Q: What surface does this minibinder cover, and on which protein? These are the starting sequences.

Target: MNGTAVNAAGCADCGGKCCREYQVGVTVRDVRVLAEGTAMRPSDFIRLLNTKKEGFRLRPDGPAKKLYLQRSAEDTGCVFLMEIASGRARCGVYAHRPLVCSTFPMSIQRGVVTLREDTVCGPDSWNLAAMDLPACRRELTHDDAARAEHREIIRAWNKRVDASGREASPQELYDYLMSYPLEATPQAHTEST

Starting binder: PRRLRLRPRRRRPSLDGDDGDIDDADAVAAAQERAADASYEEAMRVARELSRYLGVPFELELV

Predicted structure:
Amino acid sequence: MNGTAVNAAGCADCGGKCCREYQVGVTVRDVRVLAEGTAMRPSDFIRLLNTKKEGFRLRPDGPAKKLYLQRSAEDTGCVFLMEIASGRARCGVYAHRPLVCSTFPMSIQRGVVTLREDTVCGPDSWNLAAMDLPACRRELTHDDAARAEHREIIRAWNKRVDASGREASPQELYDYLMSYPLEATPQAHTEST
Amino acid sequence: PRRLRLRPRRRRPSLDGDDGDIDDADAVAAAQERAADASYEEAMRVARELSRYLGVPFELELV
């Protein structure tokens, strides 16, 4: 398994720009990777915010919720951002980062890996020609699959809530997410096919 | 006596590009009601809690 992050070169000198400036929406698979890799509970690092899109409901007629990483108590950035020195920071869970973090600022459009526009990093911070584009494509494809998986889990959970008719707690939701049968992650250290 | 108002700052975008609408007008109104006549320290606490809840920075303004 290749452990080198596809965006490692850009993160090496970063002061945590995306960790500070963005809200980090995550998939159930991301939550699972974080919880298992850190031995933390989802309640320690996840918050539930309203969304008008498809999301988890805690009661049949309740608002849809999206999973986000929690922010620090002082609202200075992601809960996992570790301040090292003035202007320097590191992700405290680097090896277990959500896929949106580990592939930032890349996206994939019509099969082509591109740099996202209007990001906090600016276009001059990244050089696509120097990046391992096949690995970027694999990781972005994994994220797409995880997002589809996430939507299936939302539907399964909401069906249970609708059938029970009672309000569930966030902890009940998190327990469900941690026990949900996920498919095995493809081991994708192959550039050749 | 002057009153304190919670002012939202520019919403932080979602890193995944799927911001959705995280507008919770009832939560904002309830926080505003508590902050308006509160001490500055209490109003700051309300602003921080609301900011963390919504993911949108709020500041205090004298009105």
């Amino acid at each position: 398994m290749n452990g080198t992050a596809v965006n490692a070169a850009g993160c090496a000198d970063c002061g945590g720009k995306c960790c500070r400036e963005y809200q980090v929406g995550v998939t159930v698979r991301d939550v699972r990777v974080l919880a298992e890799g850190t031995a933390m509970r989802p309640s320690d690092f996840i918050r539930l915010l309203n969304t008008k899109k498809e999301g988890f409901r805690l009661r049949p007629d309740g608002p849809a919720k999206k999973l986000y990483l929690q922010r620090s108590a002082e609202d200075t950035g992601c809960v996992f951002l570790m301040e090292i020195a003035s202007g320097r920071a590191r992700c405290g869970v680097y090896a277990h980062r959500p896929l949106v973090c580990s592939t930032f600022p890349m996206s994939i459009q019509r099969g082509v890996v591109t740099l996202r526009e209007d990001t906090v990093c600016g276009p001059d911070s990244w050089n696509l020609a120097a990046m391992d584009l096949p690995a970027c494509r694999r990781e972005l494809t994994h994220d797409d699959a995880a997002r589809a998986e996430h939507r299936e889990i939302i539907r399964a959970w909401n069906k249970r809530v609708d059938a029970s008719g009672r309000e569930a707690s966030p902890q009940e939701l998190y327990d469900y997410l941690m026990s949900y049968p996920l498919e095995a992650t493809p081991q994708a250290h192959t550039e050749s096919t | 006596p002057r009153r304190l108002r919670l002012r939202p700052r520019r919403r932080r975008p979602s890193l995944d590009g799927d911001d959705g609408d995280i507008d919770d007008a009832d939560a904002v109104a309830a926080a505003q009601e508590r902050a308006a006549d509160a001490s500055y320290e209490e109003a700051m606490r309300v602003a921080r809690e609301l900011s963390r809840y919504l993911g949108v920075p709020f500041e205090l303004e004298l009105v």

A: It covers a patch of loops, strands and helices on a YkgJ family cysteine cluster protein from Actinoallomurus. Binder L15 rests among target Y22, V24, V100, C101 and F104, while nearby binder aspartates pair with target K53, K66 and R147. All structures and binding effects described here are computed, not measured in a laboratory.

Q: Call the best design so far the parent. Does the binder replacement S14F improve complementarity with the target?

A: No, predicted binding is about unchanged. The loop serine only grazes the target, whereas phenylalanine lies against target Q23 and Y68. That added contact brings no evident benefit, so S14 stays.

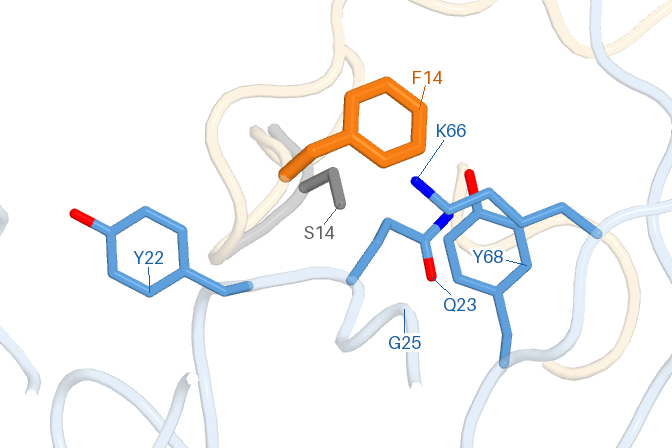
S14F, with the old side chain in gray, the new one in orange, and target residues including Q23 and Y68 in blue. These views use one predicted model apiece and draw its polar contacts as dashes; only those that persist from model to model count as bonds in the text.

Q: Could R52E weaken the interaction?

A: Unlikely; it is expected to stay similar. In the binder's second helix, R52 makes a backbone hydrogen bond to target R47 and touches target A73. Glutamate only brushes target L48 and L49. Elsewhere, binder R12 and S14 gain hydrogen bonds to target Q23 and K66, and binder D21 leaves target K52. These shifts may cancel out, and the parent stands.

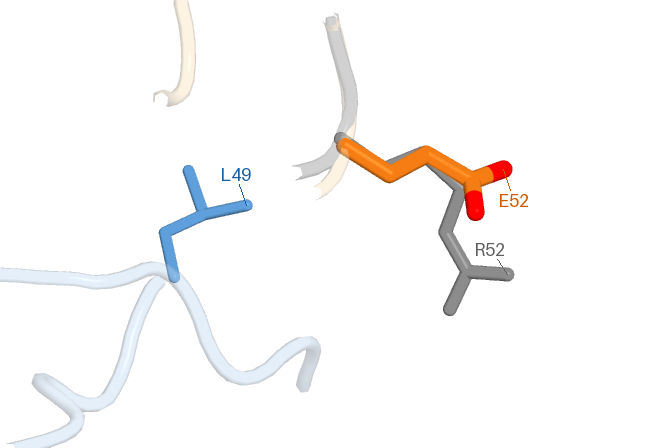
R52E near target L49, with the old binder laid onto the new pose.

Q: Does L15F/D18E give better affinity than the parent has?

A: No, predicted affinity is poorer. In the parent's loop, L15 fills a hydrophobic patch and pairs its backbone with target Q23, while D18 forms a salt bridge with target K53. The variant has no reliable pose. Phenylalanine may be too bulky, but neither replacement is tried alone.

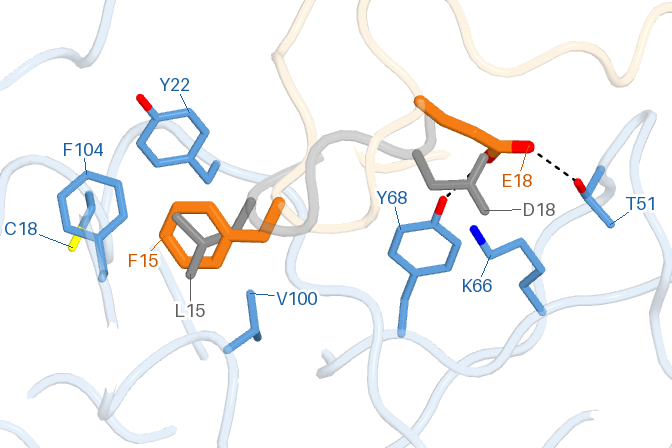
L15F/D18E among target residues including Y22, K66, V100 and F104.

Q: How does D18R/D24E look for binding?

A: Promising: predicted binding improves, and this becomes the parent. Binder position 18 gives up target K53 and K66 to lie against target R147, despite their like charges. In the first helix, D24 skims target N50, and E24 has no lasting contact.

Binder D16 loses its salt bridge to target K66, but binder D21 and D23 gain backbone hydrogen bonds to target T51 and N50, and binder I22 meets target Q23. The benefit may come from this resettling of the loop, though neither replacement can be credited alone.

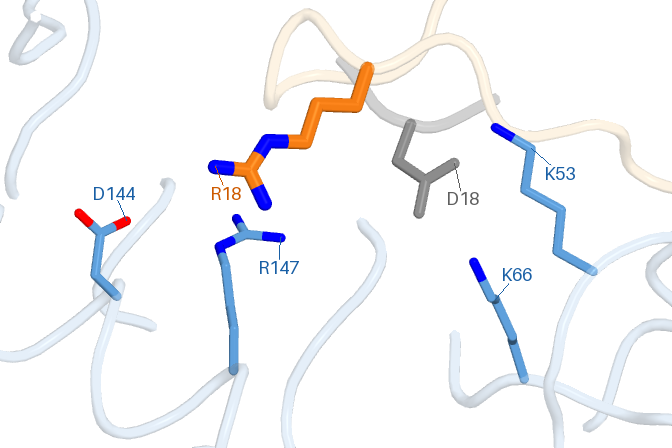
D18R with target K53, K66, D144 and R147.

Q: Does Y53Q improve the fit at the interface?

A: No, modelled binding worsens. Y53, in the second helix, hydrogen-bonds with target R47 and L48 and leans on target L49. The glutamine variant cannot be placed with confidence, suggesting that the aromatic ring helps seat the helix on this target strand.

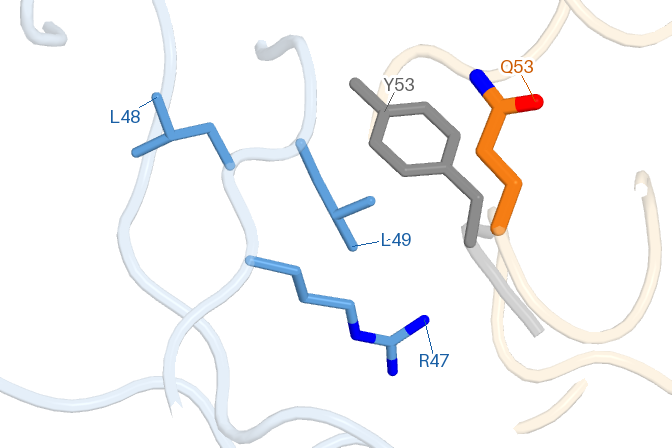
Y53Q beside target R47, L48 and L49.

Q: Could D21W weaken the interaction?

A: Yes, it is predicted to weaken it greatly. The parent's D21 makes backbone hydrogen bonds with target T51 and K52, and with tryptophan the pose is uncertain. A large ring may keep this loop from lying close enough to form them.

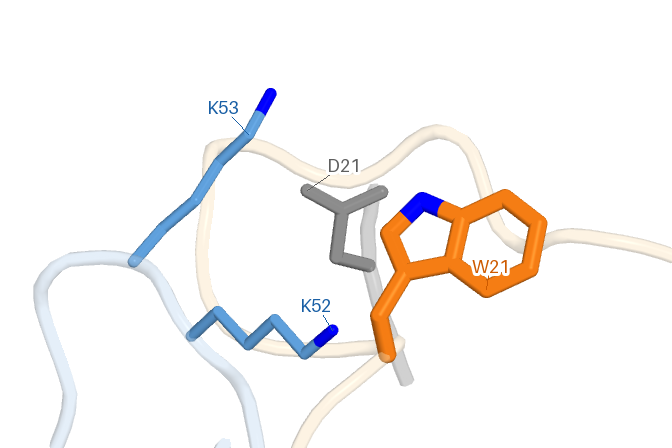
D21W near target K52 and K53, with the variant laid onto the parent's pose.

Q: Does I22L give better affinity than the parent has?

A: No, computed affinity is poorer. This loop isoleucine nestles against target Q23, L49 and Y68, while leucine yields no dependable pose. Both are hydrophobic and equal in size, so where the side chain branches probably matters.

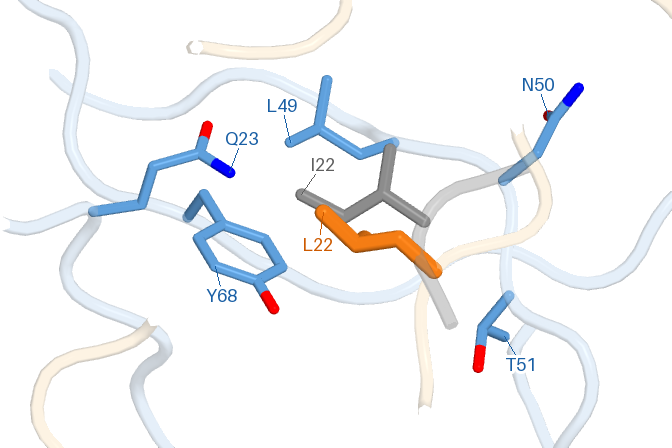
I22L among target residues including Q23, L49 and Y68.

Q: How does D16W/G20Y look?

A: Very poor; predicted binding deteriorates sharply. In the parent's loop, D16 forms a salt bridge with target R147, and G20 has no steady partner. The variant's placement is unresolved. Lost charge, added bulk or reduced flexibility could each contribute, and this trial cannot separate them.

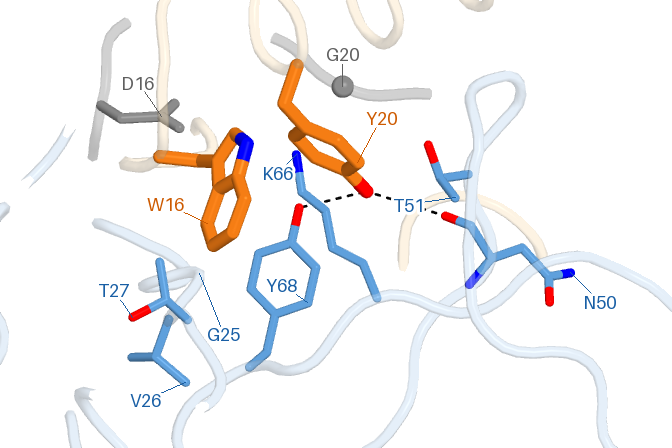
D16W/G20Y with target residues including N50, T51, K66 and Y68.

Q: Does G55S improve complementarity?

A: No, binding is expected to worsen. G55 lies in the loop after the second helix, just reaching target Q23, R47 and R71. Serine leaves the pose in doubt, perhaps because space is tight or the turn needs glycine's backbone freedom.

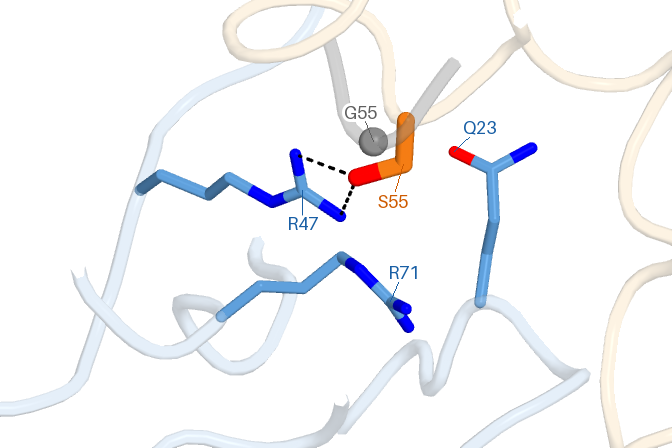
G55S near target Q23, R47 and R71.

Q: Could D16S weaken the interaction?

A: Yes, the predicted weakening is large, and no convincing pose emerges. Serine cannot reproduce the aspartate's salt bridge to target R147. Since it adds no bulk, the missing negative charge is the likely cause.

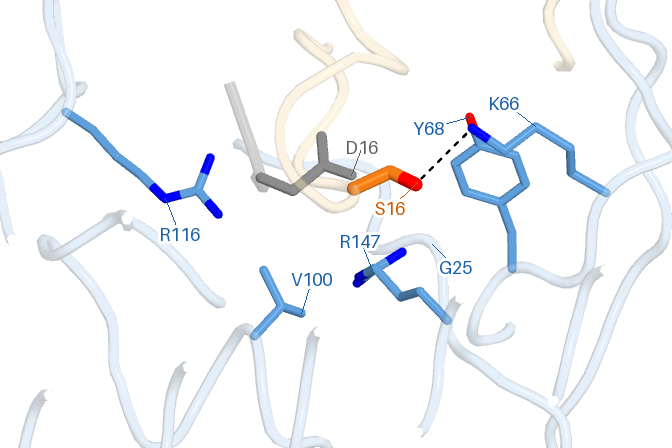
D16S with target residues including K66, R116 and R147.

Q: Does R52M give better affinity than the parent has?

A: No, far poorer predicted affinity. In this parent, R52 lies against target Q70 and A73 and hydrogen-bonds to the backbone of target R71. Methionine lacks those hydrogen-bond donors and gives no trustworthy pose. Glutamate is tolerated in the starting design, so the position may favor polar side chains, or arginine may matter more in this parent.

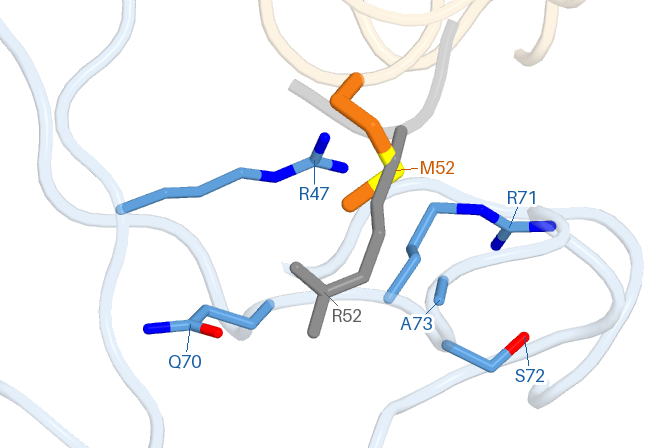
R52M beside target R47, Q70, R71, S72 and A73.

Q: How does G55Q look for binding?

A: Poor; modelled binding falls steeply. Glycine's light contact with target Q23, R47 and R71 gives way to an uncertain pose. Glutamine fares worse than serine, which fits the idea that there is little room here.

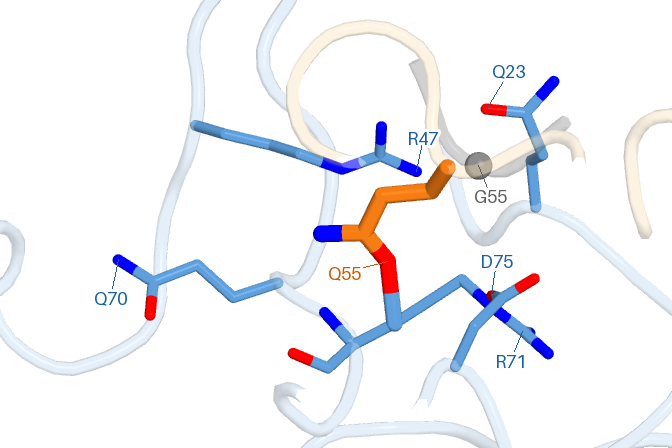
G55Q with target residues including Q23, R47 and R71.

Q: Does D26E improve complementarity?

A: Yes, predicted binding improves, and E26 is carried forward. From the first helix, aspartate scarcely reaches target N50, whereas glutamate hydrogen-bonds to it, plausibly thanks to its extra methylene. Binder R12 also gains contact with target Y22 and a hydrogen bond to the backbone of target R20, while binder L54 loses a backbone hydrogen bond to target R47.

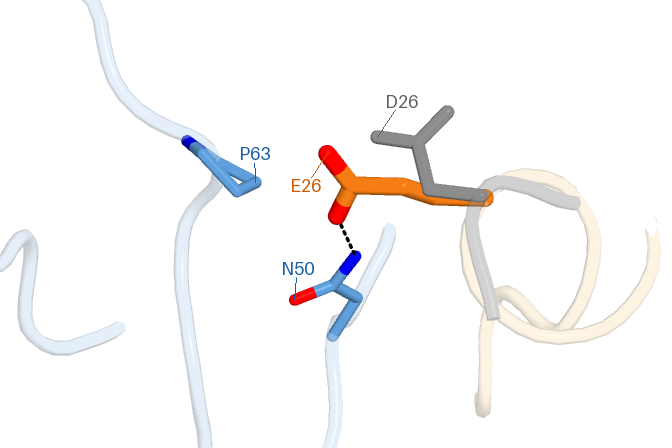
D26E with target N50 and P63.

Q: Could V56N weaken the interaction?

A: Unlikely; it is predicted to strengthen it greatly, making this the new parent. The loop valine hardly meets target Q23, but asparagine hydrogen-bonds to it. An amide probably suits that glutamine better than a hydrocarbon does. Meanwhile, target D75 trades a salt bridge with binder R12 for contact with binder R52, which loses its backbone hydrogen bond to target R47.

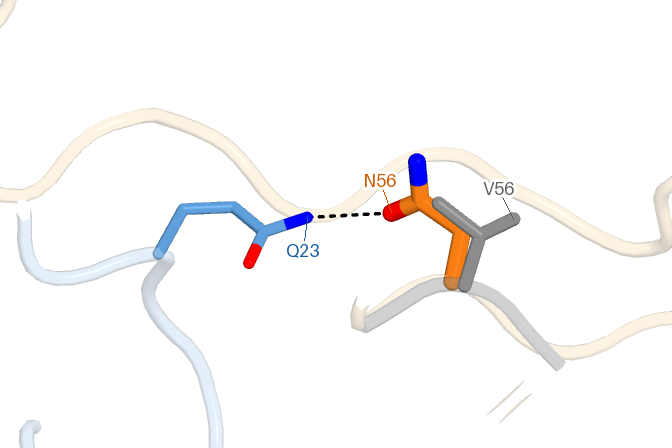
V56N beside target Q23.

Q: Does R18Y give better affinity than this parent has?

A: No, computed affinity is far poorer, with no well-defined pose. Binder R18 sits close to the like charge of target R147, so a neutral tyrosine might seem helpful. The contacts do not explain this loss.

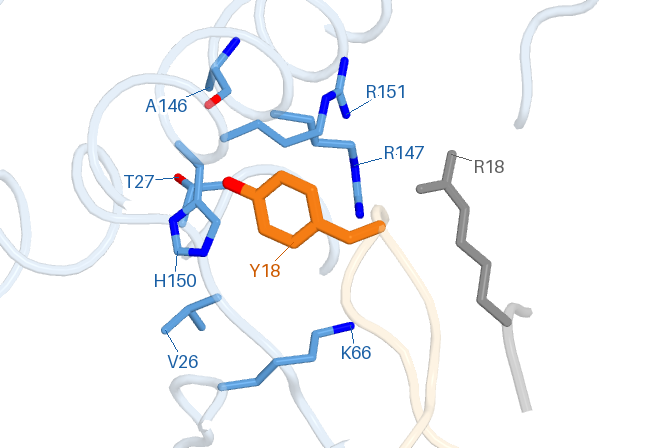
R18Y near target K66, R147, H150 and R151, with the variant laid onto the parent's pose.

Q: Which design comes out best overall?

A: The one carrying D18R/D24E/D26E/V56N. Its predicted binding is far better than the starting design's, and its interface is modelled with confidence.

Final binder: PRRLRLRPRRRRPSLDGRDGDIDEAEAVAAAQERAADASYEEAMRVARELSRYLGNPFELELV

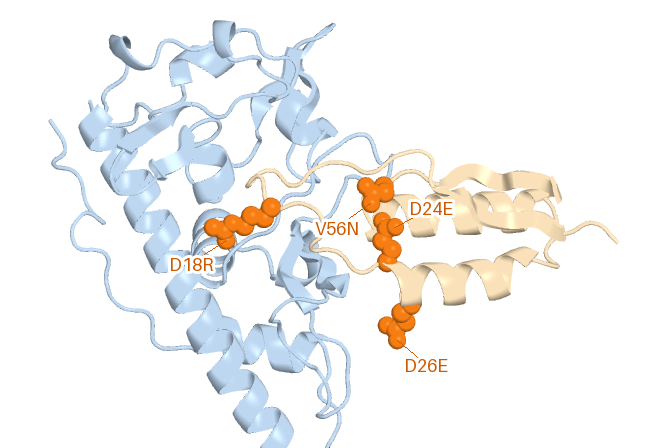
The whole final complex, with the target in pale blue, the binder in pale orange and the side chains of D18R/D24E/D26E/V56N as orange spheres.

Q: What does this target want from a binder?

A: The predictions favor a loop anchored by leucine at binder position 15, in the patch around target V100 and F104, with aspartate at 16 facing target R147 and isoleucine at 22 against target L49 and Y68. In the second helix, they favor R52 along the target loop around R71, and aromatic Y53 on target L49. They also reward polar side chains that reach the target's amides: binder E26 to N50 and, especially, binder N56 to Q23.

They disfavor losing the charge at binder position 16, putting tyrosine at 18, tryptophan at 21 or methionine at 52, and replacing glycine at 55, even with a residue as small as serine.